# Mutating a minibinder against an Enterobacterales phosphoadenosine phosphosulfate reductase family protein

Target sequence: MEKTKEPMVVSFSFGKSSAFLCDFLIQNYADQFELYFVFANTGLEHEETLIFGDKCDKLFGLNVVWLEGITSPIPGVGMRHKIVNFETAARNGEPFEQLISVEGIPNVSRQKCSDYLKTQTIRSWMREKGLARRGWSAKTAIGMRADEPERADMDKASTKRYNLVYPLCHWGSFDKQDVNNFWDEMPFNLNIPPPIMATVKRASKRATQSSISSPMSTLSGLRGIGRWNRSTAWSKLSTATHGGVVSAIPIS

Starting binder: MTEEELFRLLHRIRRAIGPSEPLSAAEAREILRELGLSEEDQDRMVAMNGKFEARRAFFARRR

The predicted pose of the binder on its target:
Amino acid sequence: MEKTKEPMVVSFSFGKSSAFLCDFLIQNYADQFELYFVFANTGLEHEETLIFGDKCDKLFGLNVVWLEGITSPIPGVGMRHKIVNFETAARNGEPFEQLISVEGIPNVSRQKCSDYLKTQTIRSWMREKGLARRGWSAKTAIGMRADEPERADMDKASTKRYNLVYPLCHWGSFDKQDVNNFWDEMPFNLNIPPPIMATVKRASKRATQSSISSPMSTLSGLRGIGRWNRSTAWSKLSTATHGGVVSAIPIS
Amino acid sequence: MTEEELFRLLHRIRRAIGPSEPLSAAEAREILRELGLSEEDQDRMVAMNGKFEARRAFFARRR
């Protein structure tokens, strides 16, 4: 009798800790949960953060759903959402400014407004997907580390209301060093620009863009195969290798 | 292949197999040979996969 996997929404904020959360869940819990990776764009993110999140999406194979909140000026109309992508994502704070202009919350910090926007945007998407309804919600995983003060407050009403879980904190007891150790082994990382003086020297060397073939084009046919148990995956991988790395391979 | 290309490919293989059973070096090499990777790239991916498996084992002990 077997149950389909329990759904879990992963709030991927495009930061290093939340990216580590994504991989941690894939490598250790993908057989227990149906994982949905979502990013709520406020329009306030550093461009390097968007680049990093997009790279994680491609290299970890997350299929991130990029979301932006839509705030209605009509009383009683709650938060809506739209789906965007790396190219169409707002970069000038448009979703954030829309929220502020409609809600008029002058005594609330920018951080609280930003957190509210992200939370409500993801909840709107979850309702549309049947992952949240009256009396029930799929778990939402938050990438809070074990060493983060006050942010792992499990007693908040929002934690219960939104069925929040904190796997880095509670399932693995991972701290900042654990996250740093993970990223020390990765072939890419979050690129925070150095101070202006160092940037000038690097800018003079950034002229090179080579026309090298992307491995993504070689791997694009892997998407259509879907997920397999080990014996099924092996059988189909073995069959596909005689025809190349294209479409017949279960990995995408 | 670049390290990012190998990383992406390894992730997709591991995602398809799932986390229930470790991917052994022998199984990984057989898959990679079937995919047509050079012996050098096979060695690099086997080493990379070993790091993923070590990390998984470490996580399992902390649960």
């Amino acid at each position: 009798m077997e149950k389909t996997k329990e759904p879990m929404v992963v709030s991927f904020s495009f930061g290093k800790s939340s990216a580590f959360l994504c991989d941690f869940l894939i490598q250790n819990y993908a057989d227990q949960f149906e994982l949905y990776f979502v990013f709520a764009n406020t329009g306030l993110e550093h461009e390097e953060t968007l680049i990093f999140g997009d790279k994680c999406d491609k290299l970890f194979g997350l299929n991130v759903v990029w979301l932006e909140g839509i705030t209605s000026p009509i009383p009683g109309v709650g938060m809506r959402h739209k789906i965007v992508n790396f190219e169409t994502a707002a970069r000038n704070g448009e979703p954030f400014e829309q929220l502020i202009s409609v809600e008029g919350i002058p005594n609330v910090s920018r951080q609280k407004c930003s957190d509210y926007l992200k939370t409500q945007t993801i909840r709107s998407w979850m309702r549309e997907k049947g992952l949240a309804r009256r009396g029930w919600s799929a778990k939402t995983a938050i990438g809070m580390r074990a060493d983060e003060p006050e942010r792992a407050d499990m007693d908040k009403a929002s934690t219960k209301r939104y069925n929040l879980v904190y796997p880095l904190c509670h399932w693995g007891s991972f701290d900042k060093q654990d996250v740093n150790n993970f990223w020390d082994e990765m072939p890419f990382n979050l690129n925070i620009p150095p101070p202006i003086m160092a940037t000038v020297k690097r800018a003079s060397k950034r002229a090179t863009q080579s026309s090298i073939s992307s491995p993504m084009s070689t791997l694009s046919g892997l998407r259509g195969i879907g997920r397999w148990n080990r014996s099924t995956a092996w059988s189909k991988l073995s069959t596909a290798t005689h025809g190349g790395v294209v479409s017949a391979i279960p990995i995408s | 292949m670049t390290e990012e290309e190998l990383f992406r490919l390894l992730h997709r293989i591991r995602r398809a197999i799932g986390p229930s059973e470790p991917l052994s070096a022998a199984e990984a090499r057989e898959i990679l040979r079937e995919l047509g990777l050079s012996e050098e790239d096979q060695d690099r991916m086997v080493a990379m996969n070993g790091k993923f498996e070590a990390r998984r084992a470490f996580f399992a002990r902390r649960r």

All structures and binding outcomes here are computed predictions, not measurements.

## Step 1: A16S and L23I

The starting binder is the first template, the best design so far. Its Ala16 grazes target Ala233, and its loop residue Leu23 has no stable partner. As far as predicted binding goes, A16S with L23I is strongly detrimental.

Ser16 brushes target Trp228, while Ile23 meets Lys236 and Leu237. However, the binder moves and its Phe52 leaves target Gln27, so the new contacts may come at the expense of the overall fit.

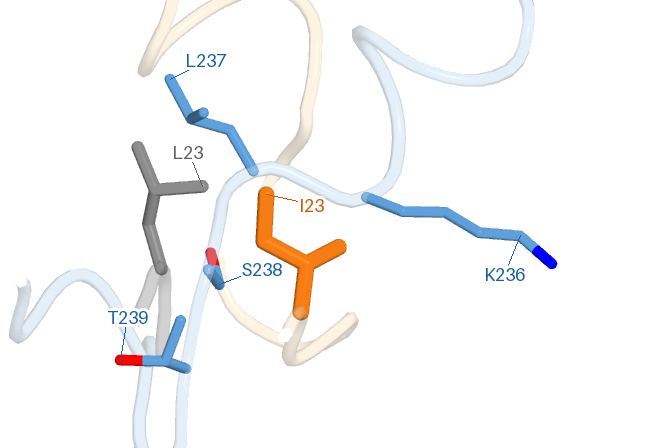
L23I near target Lys236 and Leu237, with the old binder overlaid on the new pose (old side chain gray, new orange, target blue). Here and below, any dashes link polar atoms that lie close in one sampled model; the description keeps to bonds found in a majority of the models.

## Step 2: P19Y and E27W

Binder Pro19, in a loop, rests against target Asn28, Ala30 and Asp31; Glu27, in helix 2, skims Arg230. Under P19Y and E27W, interaction with the target is predicted to be disfavoured.

Tyr19 lies against target Ile26 and Gln27 instead, Trp27 finds no partner, and the displaced binder loses contacts elsewhere. A compact, rigid proline may suit this loop better.

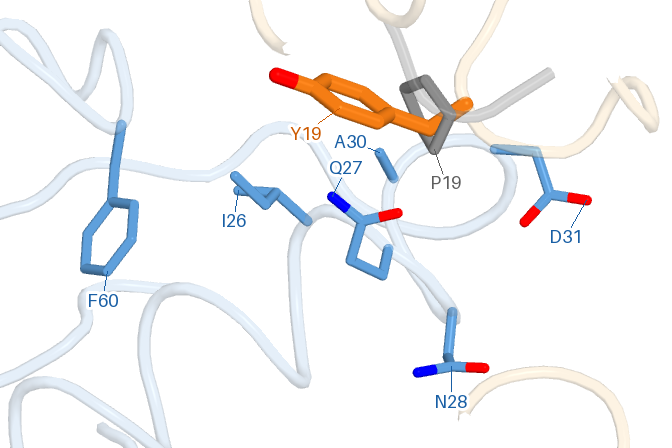
P19Y among target Ile26, Gln27, Asn28, Ala30 and Asp31.

## Step 3: L35V and R56A

Binder Leu35, in helix 2, has no lasting contact; Arg56, in helix 3, grazes target Gln27 and Asn28. With L35V and R56A, the modelled binder grips the target much worse.

Both smaller residues touch the target only lightly, and binder Phe59 slips off target Phe20. Shortening these side chains may disturb how the helices sit.

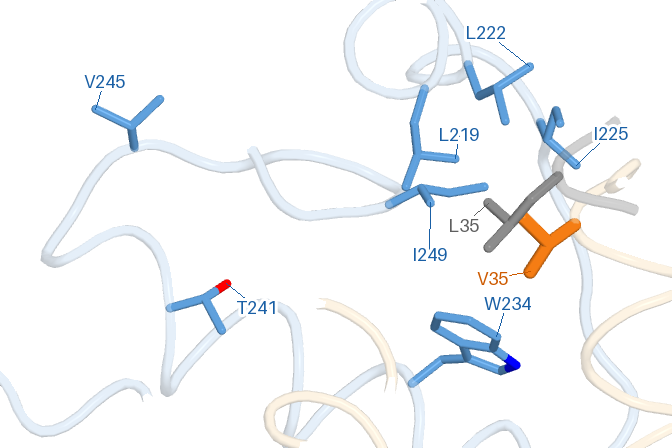
L35V near target Leu219 and Leu222.

## Step 4: R15V and R55P

Binder Arg15, in helix 1, contacts target Ile26 and hydrogen-bonds to the Gly61 backbone. Arg55, in helix 3, lies against target Phe182 and forms a salt bridge with Glu185. If the binder takes on R15V and R55P, its predicted engagement is severely impaired.

No reliable complex emerges. Neither replacement can make arginine's polar bonds, and proline probably distorts the helix.

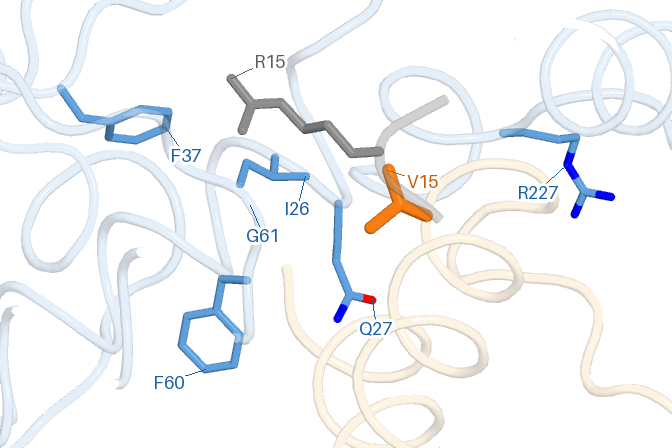
R15V with target Ile26, Phe60 and Gly61.

## Step 5: R8A, H11I and S20R

In helix 1, binder Arg8 contacts target Lys58 and Leu59, bonding to the Lys58 backbone, while His11 touches Phe60 and hydrogen-bonds to Asp23. Loop residue Ser20 hydrogen-bonds to target Asp31. The combined change helps predicted binding, and this design becomes the template.

Ala8 retains target Leu59, Ile11 retains Phe60, and Arg20 forms a salt bridge with Asp31 as the binder resettles. Nonpolar residues facing a nonpolar patch, together with a new charge pair, plausibly outweigh the lost hydrogen bonds, though no mutation can be credited alone.

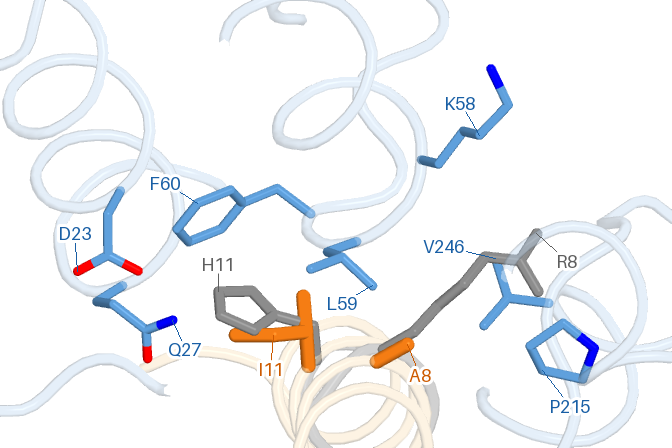
R8A and H11I beside target Asp23, Lys58, Leu59 and Phe60.

## Step 6: F7Q, I11M and R63E

In helix 1, binder Phe7 nestles among target Leu59, Phe60, Met186, Pro187 and Phe188, and Ile11 touches Phe60. Terminal Arg63 brushes target Trp171. If F7Q, I11M and R63E were made, binding is expected to be badly compromised.

The binder cannot be placed with confidence. The likeliest cause is polar glutamine replacing an aromatic ring in a hydrophobic pocket.

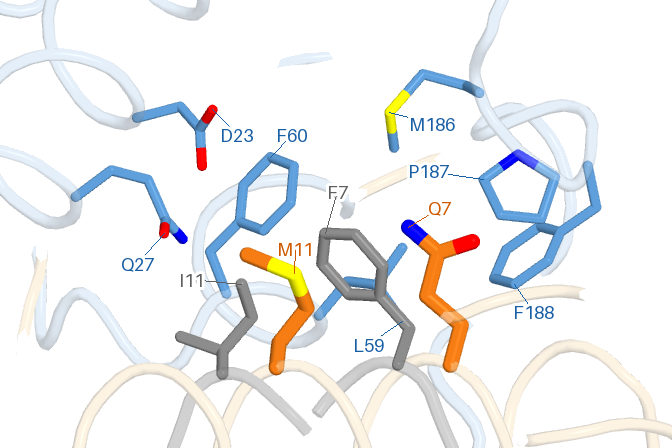
F7Q and I11M near target Leu59, Phe60, Met186 and Pro187.

## Step 7: F7L and R12M

Binder Phe7 occupies that same pocket, while Arg12, also in helix 1, skims target Met216 and Leu219. For predicted binding, F7L with R12M is highly detrimental.

The placement is again uncertain. Leucine is hydrophobic, so the pocket may also need phenylalanine's size and flat shape, although R12M could contribute.

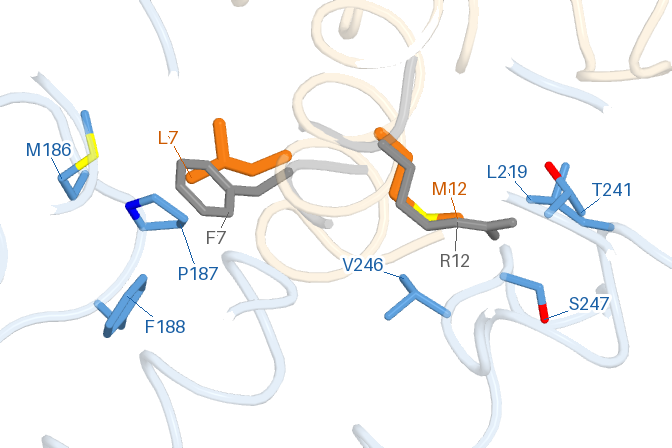
R12M and F7L overlaid on the earlier pose, with target Met186, Pro187, Phe188 and Leu219.

## Step 8: L37P and R55I

Binder Leu37, in a loop, has no regular partner; Arg55 engages target Phe182 and Glu185. Under L37P and R55I, the computed interaction is strongly disfavoured.

No dependable binding arrangement appears. Isoleucine cannot pair with target Glu185, and proline may separately strain the loop.

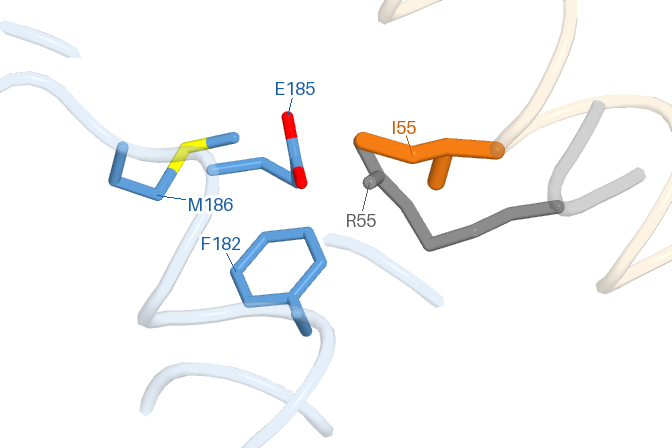
R55I near target Phe182, Glu185 and Met186.

## Step 9: L9K, F58Y and R62H

Binder Leu9, in helix 1, makes no consistent contact. In helix 3, Phe58 grazes target Asp178, while Arg62 forms a salt bridge with it and hydrogen-bonds to the Ser173 backbone. With L9K, F58Y and R62H, the binder is predicted to grip far worse.

The binder shifts, Tyr58 makes only glancing contact, and neither Lys9 nor His62 holds the target. Histidine is probably too short and too weakly charged to replace this arginine.

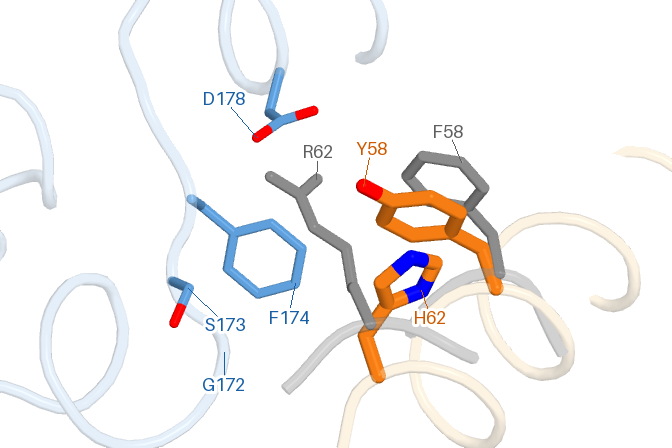
R62H and F58Y beside target Ser173, Phe174 and Asp178.

## Step 10: E27R and F59Y

Binder Glu27 now has no persistent partner. Phe59, in helix 3, sits against target Phe24, Asn28, Gly172 and Phe174. If the binder takes on E27R and F59Y, its modelled engagement is enhanced, making this the new template.

Tyr59 contacts target Phe20, Phe24, Gln27, Asn28 and Phe174, and hydrogen-bonds to Asp23. In the adjusted pose, binder Arg12 bonds to the backbone of target Lys58 and Leu59 and touches Trp234. Tyrosine seems suited to an aromatic pocket with an acidic edge, though the contact-free Arg27 could help indirectly.

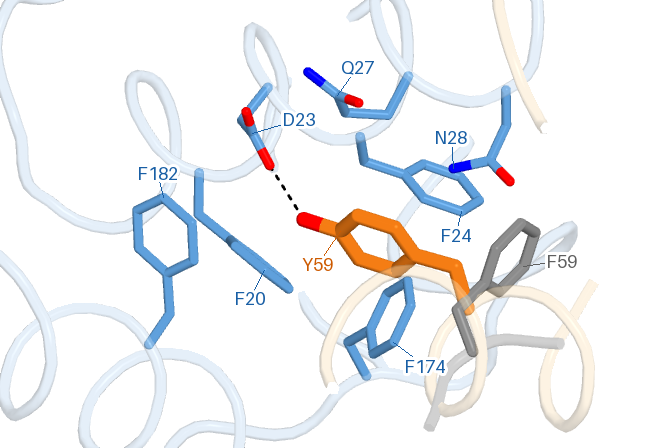
F59Y among target Phe20, Asp23, Phe24 and Phe174.

## Step 11: A8D, P22K and Y59L

Binder Ala8 touches target Leu59, loop residue Pro22 has no firm partner, and Tyr59 fills the aromatic pocket. Together, A8D, P22K and Y59L greatly hurt predicted binding.

Asp8 and Lys22 hold no contacts. Leu59 stays in the pocket without the hydrogen bond to target Asp23, and binder Phe7 slides off target Phe60 and Met186. The lost ring and the charge introduced beside a nonpolar patch may both matter.

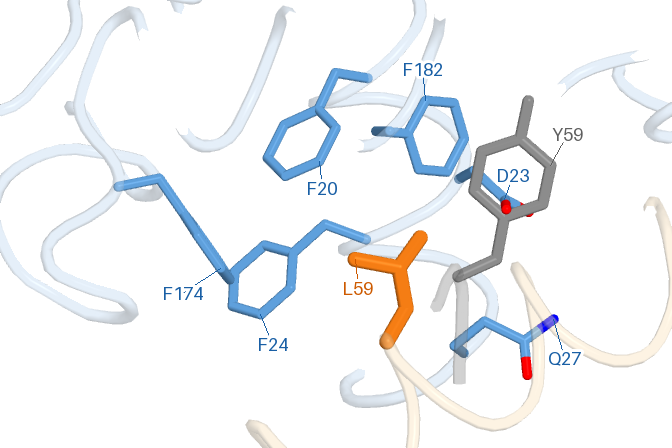
Y59L near target Phe20, Asp23, Phe24 and Phe174, with the old binder overlaid on the new pose.

## Step 12: M45F and R55T

In helix 3, binder Met45 makes no lasting contact, while Arg55 engages target Phe182 and Glu185. If M45F and R55T were made, modelled binding would be severely compromised.

Phe45 gains nothing, Thr55 only skims target Glu185, and the binder moves, breaking Arg12's hydrogen bonds. Proline, isoleucine and threonine all accompany large losses here, suggesting that position 55 needs length and positive charge.

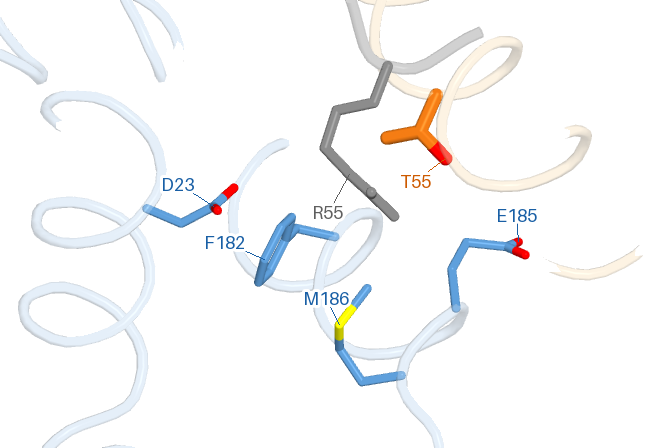
R55T near target Phe182 and Glu185.

## Step 13: R12W, R20V and R27L

Binder Arg12 bonds to the backbone of target Lys58 and Leu59. Arg20 pairs with target Asp31 and hydrogen-bonds to the Gln27 and Asn28 backbone; Arg27 has no partner. As far as predicted binding goes, R12W, R20V and R27L are very detrimental.

The complex has no trustworthy arrangement, probably because hydrophobic replacements cannot reproduce the polar bonds of Arg12 and Arg20.

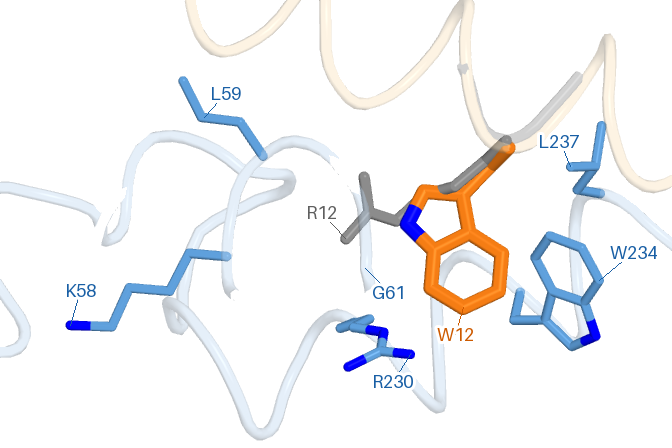
R12W overlaid on the earlier pose, near target Lys58, Leu59 and Trp234.

## Step 14: R20S, P22D and R27D

Binder Arg20 holds target Asp31 and its neighbouring backbone, whereas Pro22 and Arg27 lack stable contacts. Under R20S, P22D and R27D, interaction is expected to be heavily disfavoured.

Ser20 keeps only a hydrogen bond to target Asp31, neither aspartate engages, and binder Arg12 loses its hold as the binder moves. Exchanging positive for negative charge near an acidic target residue may be responsible.

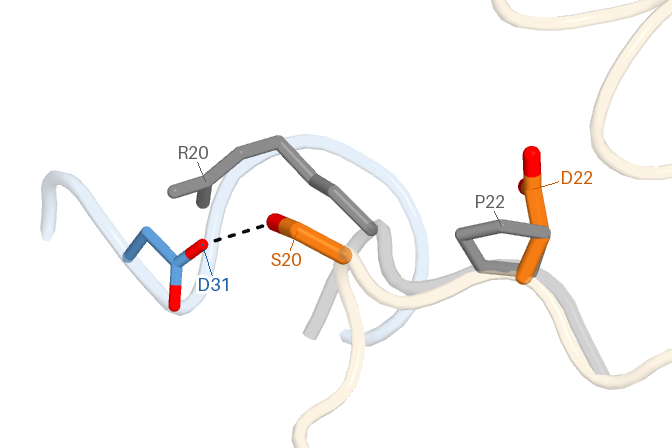
R20S and P22D with target Asp31, the old binder overlaid on the new pose.

## Step 15: R14Y and A54R

Neither binder Arg14, in helix 1, nor Ala54, in helix 3, touches the target consistently. With R14Y and A54R, the binder's computed grip is much worse.

The replacements make no steady contacts either, and small gains and losses elsewhere do not explain the result.

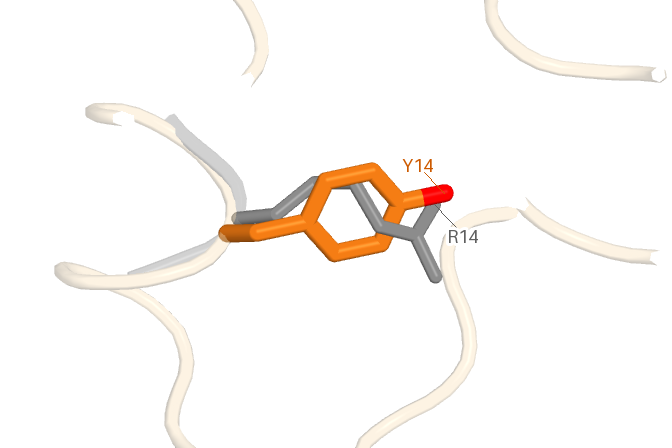
R14Y with the old binder overlaid on the new pose and no target residue close enough to show.

## Step 16: E3W, I11L and E30L

In helix 1, binder Glu3 grazes target Pro187 and Ile11 touches Phe60; Glu30, in helix 2, has no partner. If the binder takes on E3W, I11L and E30L, its predicted engagement is greatly impaired.

Trp3 lies against target Pro187 and Phe188, Leu11 keeps Phe60, and Leu30 brushes Ile249. Binder Arg12, however, loses its hydrogen bonds, for which the added nonpolar contact apparently cannot compensate.

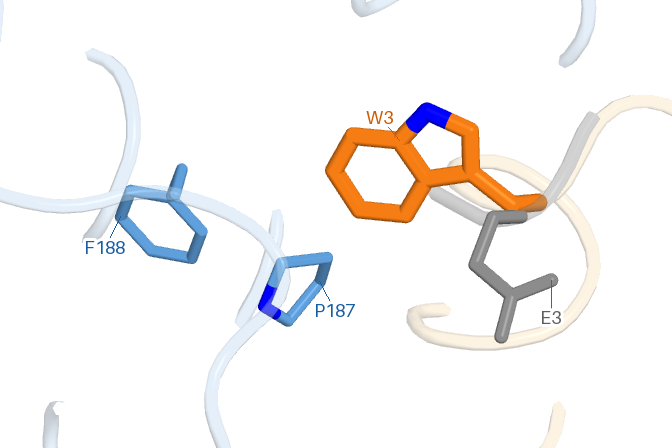
E3W beside target Pro187 and Phe188.

## Step 17: I17L and R63L

Binder Ile17, in helix 1, has no steady contact; Arg63 now touches and hydrogen-bonds to target Asn28. The change to I17L and R63L helps predicted binding, and both mutations are kept.

Leu17 remains without a partner, while Leu63 settles against target Phe24, Asn28 and Tyr29. Leucine plausibly suits these aromatic rings better than a charged residue, though its effect is not isolated.

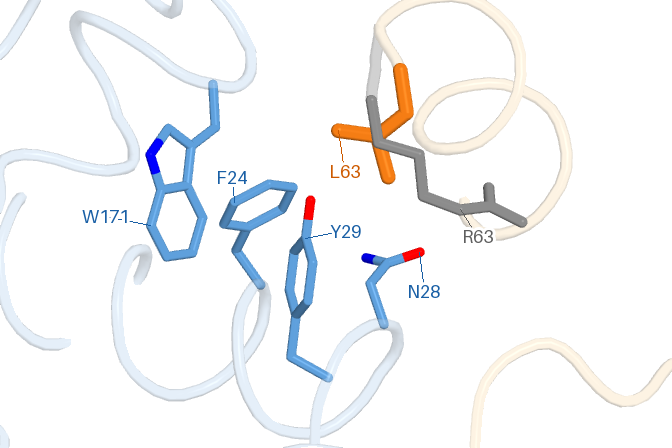
R63L beside target Phe24, Asn28 and Tyr29.

## What the predictions favour

The best design carries R8A, H11I, I17L, S20R, E27R, F59Y and R63L. Its interface is confidently modelled, and it is predicted to bind far better than the starting binder.

Final binder: MTEEELFALLIRIRRALGPREPLSAARAREILRELGLSEEDQDRMVAMNGKFEARRAFYARRL

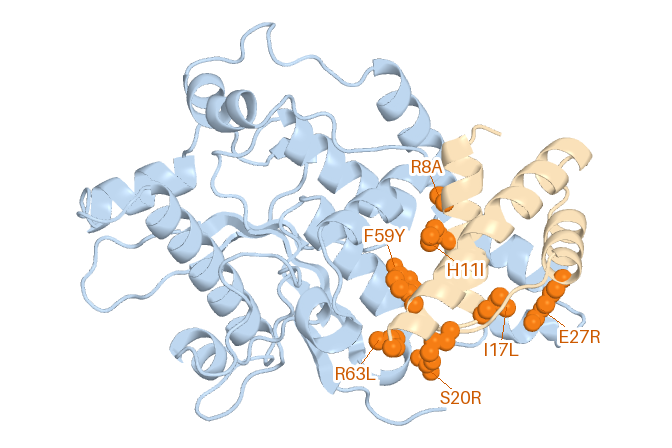
The final complex, with the target pale blue, the binder pale orange and side chains that differ from the start as orange spheres.

The predictions favour an aromatic residue in each of two pockets. Binder Phe7 fills the one formed by target Leu59, Phe60, Met186 and Pro187, supported by nonpolar Ala8 and Ile11. Binder Tyr59 sits among target Phe20, Phe24 and Phe174 and bonds to Asp23, with Leu63 covering Phe24 and Tyr29 nearby.

Around these pockets, long charged side chains are favoured. Binder Arg20, Arg55 and Arg62 pair with target Asp31, Glu185 and Asp178 respectively, and binder Glu4 pairs with target Lys55. Binder Arg12 and Arg15 hydrogen-bond to the target backbone from Lys58 to Phe60, while compact Pro19 fits beside target Ala30.

The predictions argue against replacing either aromatic anchor with leucine, shortening or neutralising the interface arginines, or adding bulk that disturbs existing bonds. Since mutations always came in groups, each positional preference remains an inference.